The target is the sulfur carrier subunit of molybdopterin synthase from Planctomycetota. The site spans several strands and neighboring loops, including the C-terminal tail, and mixes hydrophobic with charged side chains.

Target sequence: MSLPTITIELFGMPRARAGVRELVVSAATVGDALAEVIAKCPTLANVVNADGGLAPQYLLSLDGKRFVSDVSQPLQPGDRLLLLSSDAGG

The binder is a nanobody, which starts as: QVQLVESGGGLVQAGGSLRLSCAVSGRISSGHVVGWFRQAPGKEREFVATIMWAVGTTLYADSVKGRFTISRDTAKNMVFLQMNSLKIEDTALYYCAVDHLHNDYDFSSEEAYDYWGQGTQVTVSS

A model of the two together, with the target as the first chain:
């Protein structure tokens, strides 16, 4: 069984820290996708907090249609996650 | 506090154009989403268009695709709705709204937005 291919688009500080506009990962959930991002770009390690959730200074959007915060959220092939900075505290 | 002031409404003939503006006071962060909704007399308020502030990604209701364009000016803290090929059915009070809470509702849903303006009236005549 193959994992979904997911594109992670990077904006703002995530883009600056990673040095690229996007990453392609294989992951079945949002949490797994974030782990793959950190594995590819260790300078993004602060995207995930100690409990495995999305750190409060960041936001994820699924396809630009809504925000997602639940790291167990399933992903489908071709999904795009937009990773951006947030001004809202945690 | 975030405050929203809509402007640019008015009376226009069918087939004409109007441009609505929404001035957003207070700090707008890269995570904000700003939308336009409308409510005709006796009807429920409905989604028109939304834009993710930092990324510029847009979403439109099917009824306005190809006729309306949402845009923003990040330097001026403003969002615009360019309305072309207006129809009588577009007559409504148009609201600007912003999502400050980043909840999990779709950006096309009213529940995604926690601050609303007072609205600007658009009236399309034949």
């Amino acid at each position: 069984m193959s994992l979904p291919t997911i594109t992670i688009e990077l904006f703002g500080m995530p883009r600056a820290r990673a040095g690229v506009r996007e990453l392609v990962v294989s992951a079945a959930t949002v949490g797994d996708a974030l782990a793959e991002v950190i594995a590819k770009c260790p300078t993004l390690a602060n995207v995930v907090n100690a409990d495995g959730g999305l750190a409060p200074q960041y936001l994820l959007s699924l396809d630009g249609k809504r925000f997602v915060s639940d790291v167990s959220q399933p992903l489908q092939p071709g999904d795009r996650l937009l990773l951006l900075s947030s001004d809202a505290g945690g | 506090q975030v405050q929203l002031v809509e402007s640019g409404g008015g009376l226009v003939q069918a087939g004409g154009s109007l441009r609505l503006s929404c001035a957003v006071s207070g700090r707008i962060s890269s995570g904000h989403v700003v939308g336009w909704f409308r409510q005709a007399p006796g009807k429920e308020r409905e989604f028109v268009a939304t834009i993710m502030w930092a990324v510029g990604t847009t979403l439109y209701a099917d009824s306005v695709k190809g006729r309306f364009t949402i845009s923003r000016d990040t330097a001026k803290n403003m969002v615009f709705l360019q309305m072309n090929s207006l129809k009588i059915e577009d007559t409504a009070l148009y609201y600007c709204a912003v999502d400050h809470l980043h909840n999990d509702y779709d950006f096309s849903s009213e529940e995604a937005y926690d601050y609303w303006g007072q609205g600007t009236q658009v009236t399309v005549s034949s």

All structures and outcomes here are computed, and none has been tested by experiment. Numbering is sequential along each chain and follows no antibody scheme. Each trial is compared with the parent, the best design so far.

In trial 1, assuming the binder acquires Ser30→Thr and Phe107→Tyr, the complex is predicted to be far less stable. In the parent, Ser30 of CDR1 hydrogen-bonds to the backbone of target Ser85. Phe107 of CDR3 lies along target Gly64 through Phe67, with a main-chain hydrogen bond to Lys65. The variant cannot be placed reliably on the target, and neither substitution can be blamed alone.

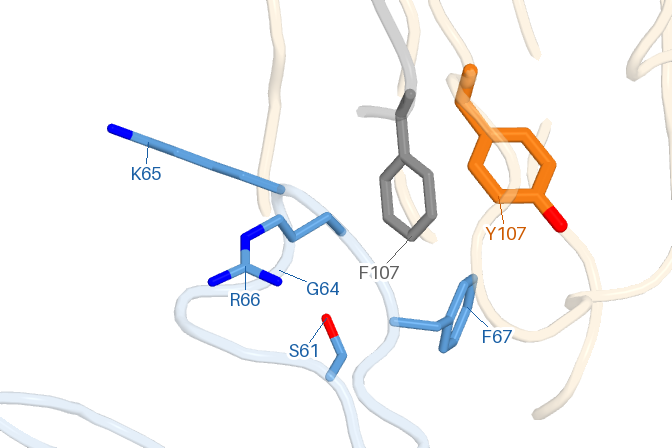
Phe107→Tyr, with the old side chain gray, the new one orange, and target Ser61 and Gly64 through Phe67 blue. In every panel, a dashed line is a polar contact in that particular model; the text goes by what most predictions agree on, which may be fewer bonds.

In trial 2, with Phe107→Trp and Ser109→Glu in CDR3, the binder's hold is expected to loosen greatly. Ser109 has no persistent target contact, and again no reliable binding geometry emerges. Both trials enlarge residue 107, which suggests limited room there, though neither isolates it.

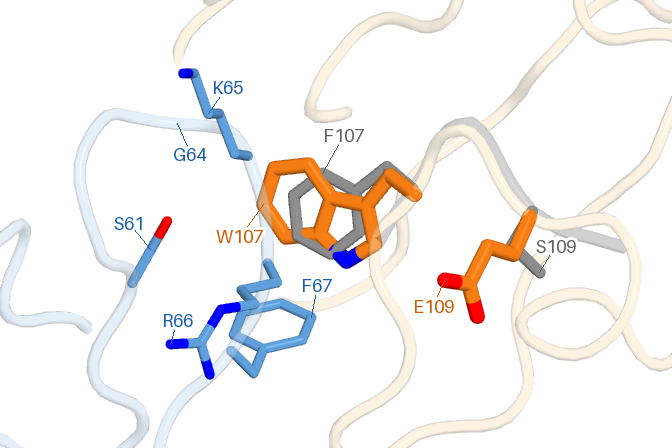
Phe107→Trp and Ser109→Glu, with target Ser61 and Gly64 through Phe67.

For trial 3, Thr57→Arg in CDR2, the predicted effect on binding is favorable. Threonine only grazes target Gly64 and Leu82. The longer arginine rests against Leu82 and forms a salt bridge with target Glu9, gains that apparently outweigh the nearby positive charge of target Arg80. This variant becomes the parent.

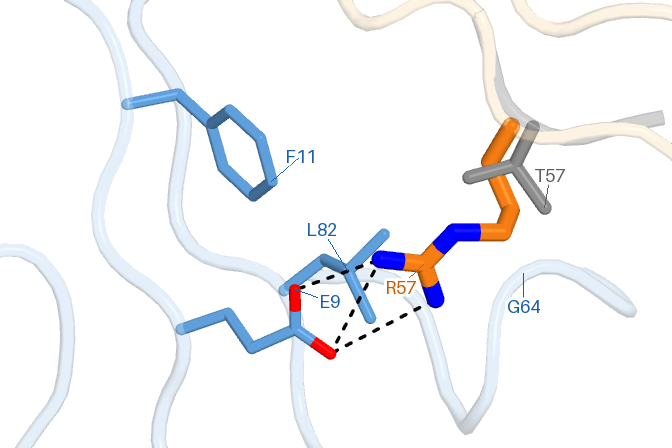
Thr57→Arg, with target Glu9, Phe11, Gly64 and Leu82.

Given Ser30→His and Phe107→Leu in trial 4, we expect diminished binding. Histidine touches target Asp87 but loses serine's hydrogen bonds to the backbone of Ser85 and Asp87. Leucine keeps the main-chain bond to target Lys65 but gives up contact with Gly64 and Phe67. Either loss could explain the result.

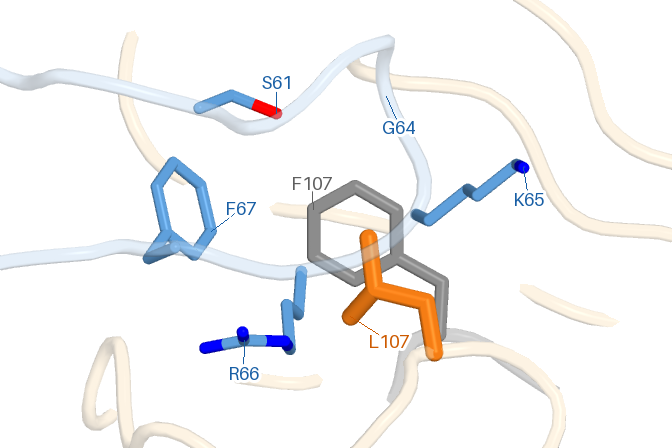
Phe107→Leu, with target Ser61 and Gly64 through Phe67.

In trial 5, with Gly31→Leu in CDR1 and Asp104→Asn in CDR3, the modelled hold is essentially unchanged. Leu31 finds no lasting partner, and Asn104 loses aspartate's hydrogen bond to target Ser69. Binder Ser29 leaves target Asp87, while binder His32 gains target Leu59 and Phe67, and binder Met52 gains target Leu84. These shifts may cancel, and the parent stays.

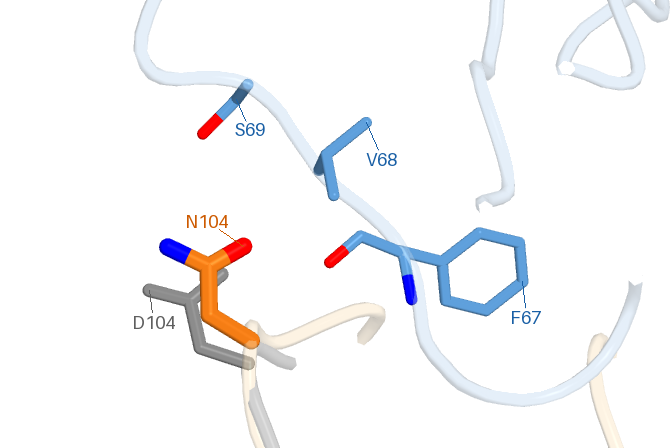
Asp104→Asn, with target Phe67, Val68 and Ser69.

In trial 6, His32→Asn in CDR1 and His102→Ile in CDR3 are predicted to boost binding. Residue 32 makes no sustained contact in either form. Ile102 meets target Leu59 and Phe67, as histidine does, and binder Met52 gains target Leu84. A nonpolar side chain plausibly suits this hydrophobic patch, but the credit belongs to the pair. Both are carried forward.

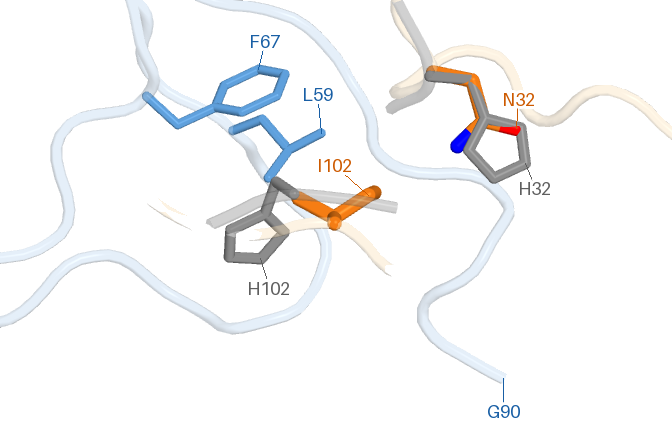
His102→Ile and His32→Asn, with target Leu59, Phe67 and Gly90.

In trial 7, assuming CDR3 acquires Ile102→Leu and Glu111→Gly, the complex is predicted to be less stable. Leucine loses isoleucine's contacts with target Leu59 and Phe67, perhaps because it branches differently. Residue 111 stays out of the interface, although glycine could make the loop more flexible.

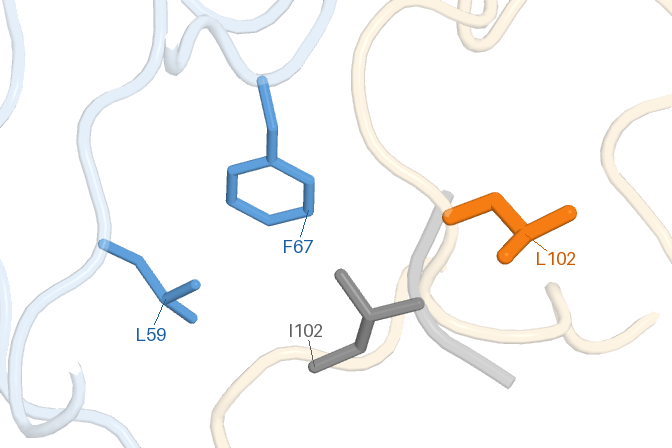
Ile102→Leu, with target Leu59 and Phe67.

In trial 8, with Ser30→Tyr in CDR1 and Tyr105→Trp in CDR3, the hold is expected to loosen sharply. Tyr30 spreads over target Leu84 through Ala88 but forfeits the hydrogen bonds to Ser85 and Asp87, and binder Ile102 loses target Phe67. Residue 105 only brushes target Arg66 either way. Added bulk seems a poor exchange for those hydrogen bonds.

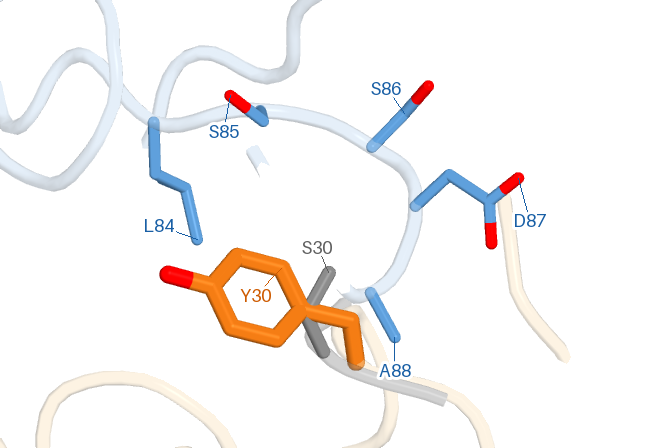
Ser30→Tyr, with target Leu84 through Ala88.

For trial 9, Val55→Ile in CDR2, the predicted effect is about nil. Both side chains sit against target Phe11, and the extra carbon finds no new partner. The parent keeps valine.

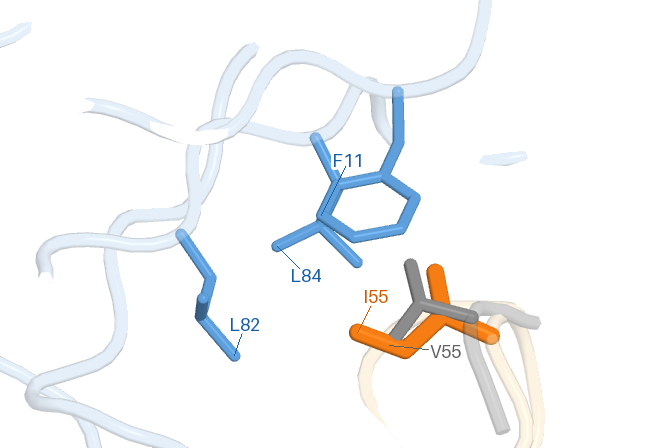
Val55→Ile, with target Phe11, Leu82 and Leu84.

Given Asp106→Pro in CDR3 in trial 10, we expect largely unaltered binding. Both residues merely skim target Lys65 and Arg66, so the negative charge appears to contribute little in this parent. Proline is not adopted.

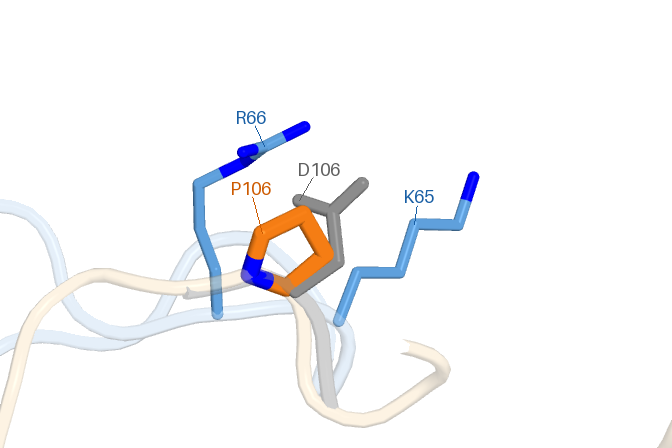
Asp106→Pro, with target Lys65 and Arg66.

In trial 11, the variant with Val55→Ile and Ile102→Leu, the modelled hold is about the same. Ile55 now reaches target Leu84 as well as Phe11, while Leu102 again loses target Leu59 and Phe67. Binder Arg57 also loses a salt bridge that it makes with target Asp63 in this parent. The added contact may compensate, or Gly111 may account for part of the decline in trial 7. Neither substitution is kept.

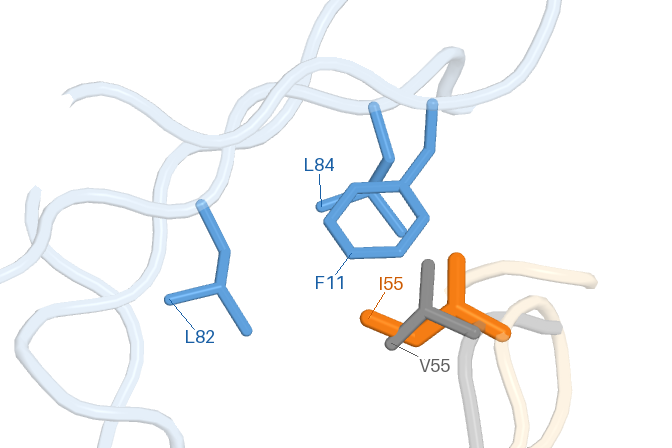
Val55→Ile, with target Phe11, Leu82 and Leu84.

In trial 12, Gly31→Ala in CDR1 and Leu59→Tyr in CDR2 are predicted to leave binding much as it is. Alanine lacks glycine's faint contact with target Leu59 and Phe67. The binder's own residue 59 leans on target Lys65 whether aliphatic or aromatic. The parent is retained.

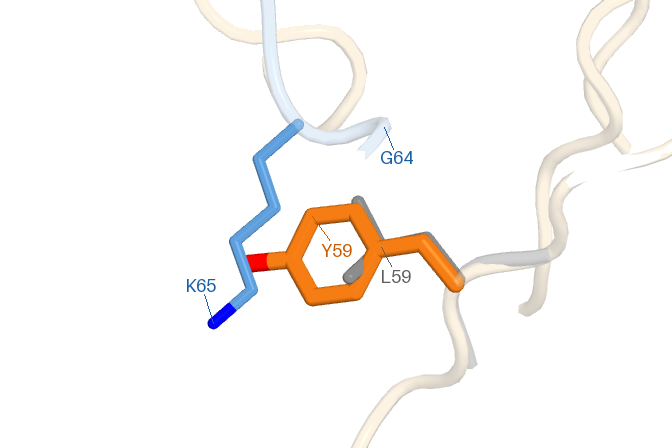
Binder Leu59→Tyr, with target Gly64 and Lys65.

In trial 13, assuming the binder takes the reversion Arg57→Thr, the complex is predicted to be less stable. Threonine keeps contact with target Leu82 but loses Gly64 and the salt bridges to Glu9 and Asp63. This mirrors trial 3 and supports a role for arginine's reach and charge.

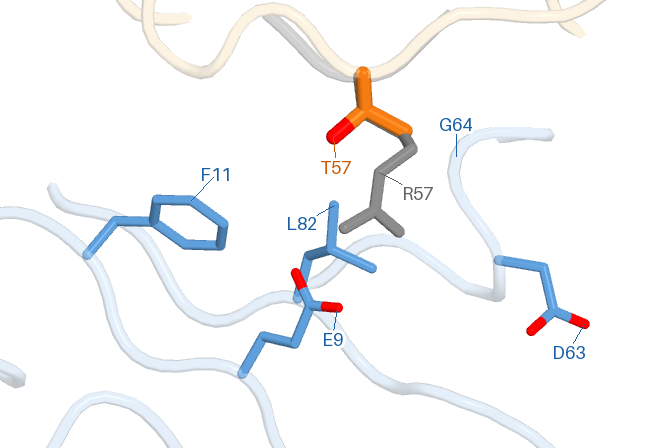
Arg57→Thr, with target Glu9, Asp63, Gly64 and Leu82.

In trial 14, with Arg57→Thr and Glu111→Ser, the hold is expected to loosen greatly. The same salt bridges disappear, and binder Met52 parts from target Leu84. Residue 111 has no regular target contact in either form, so any part it plays is probably indirect.

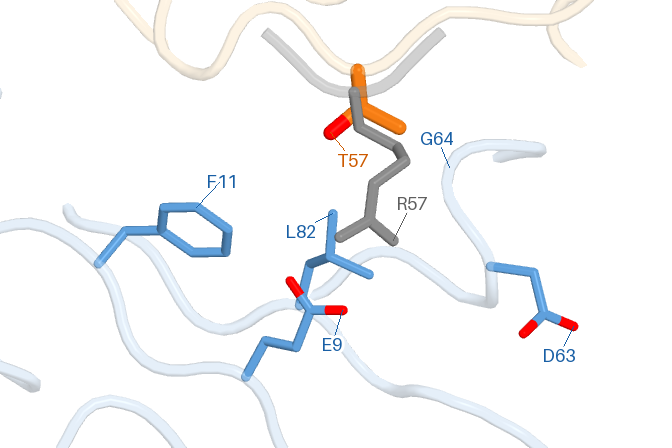
Arg57→Thr, shown with target Glu9, Phe11, Asp63 and Leu82.

For trial 15, Arg57→Thr with Asp104→Gly, the predicted effect is strongly unfavorable. Arginine's salt bridges are lost again, while residue 104 remains at the fringe of target Arg66 and Phe67. The contacts do not explain why this fares worse than the reversion alone, though a more flexible CDR3 is one possibility.

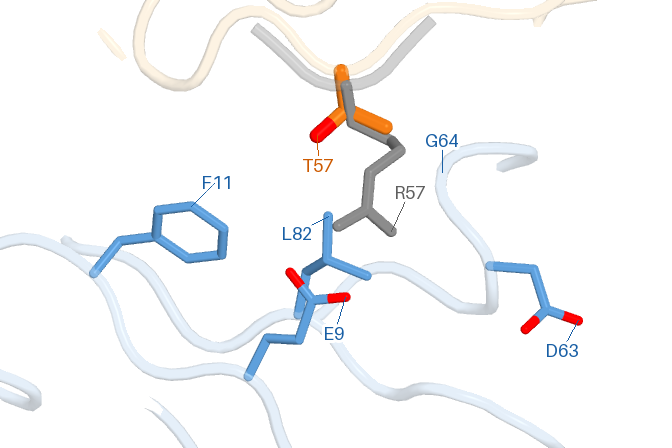
Arg57→Thr, alongside target Glu9, Asp63, Gly64 and Leu82.

Given Asp99→Asn and Tyr113→Phe in CDR3 in trial 16, we expect improved binding. Asp99 has only marginal contact with target Phe67, and neither new residue steadily engages the target, so these contacts offer no explanation. Removing a charge and a hydroxyl may alter how the loop settles. Both substitutions are kept.

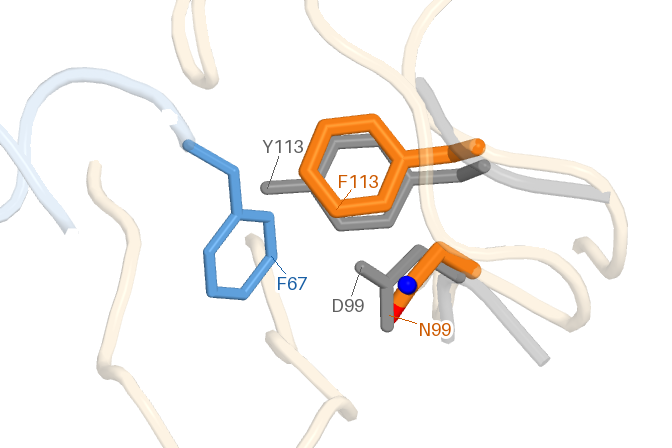
Asp99→Asn and Tyr113→Phe, with target Phe67.

This variant is the best overall, and its predicted interface is far better than the starting one. It carries His32→Asn, Thr57→Arg, Asp99→Asn, His102→Ile and Tyr113→Phe.

Final sequence: QVQLVESGGGLVQAGGSLRLSCAVSGRISSGNVVGWFRQAPGKEREFVATIMWAVGRTLYADSVKGRFTISRDTAKNMVFLQMNSLKIEDTALYYCAVNHLINDYDFSSEEAFDYWGQGTQVTVSS

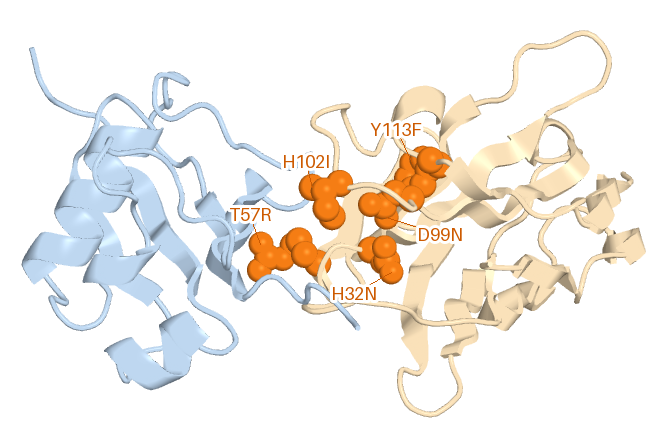
The final complex, with the target pale blue, the binder pale orange, and side chains that differ from the start as orange spheres.

Against this target, the predictions favor a long, positive side chain at binder position 57, where arginine reaches target Glu9 and Asp63. This is the one gain traced to a single substitution. Paired substitutions suggest keeping a small hydrogen-bonding serine at 30 for the backbone of the target's tail, phenylalanine at 107 along target Gly64 through Phe67, and isoleucine at 102 against Phe67.

Binder Val33, Met52, Val55 and Leu59 supply further nonpolar contact, with isoleucine tolerated at 55 and tyrosine at 59. The final model also pairs binder Arg27 with target Asp87 and binder Asp106 with target Arg66, though the first is untested and Asp106 is replaceable in an earlier parent. The predictions argue against returning 57 to threonine and, more tentatively, against enlarging 30, resizing 107, or putting glycine at 104 or 111.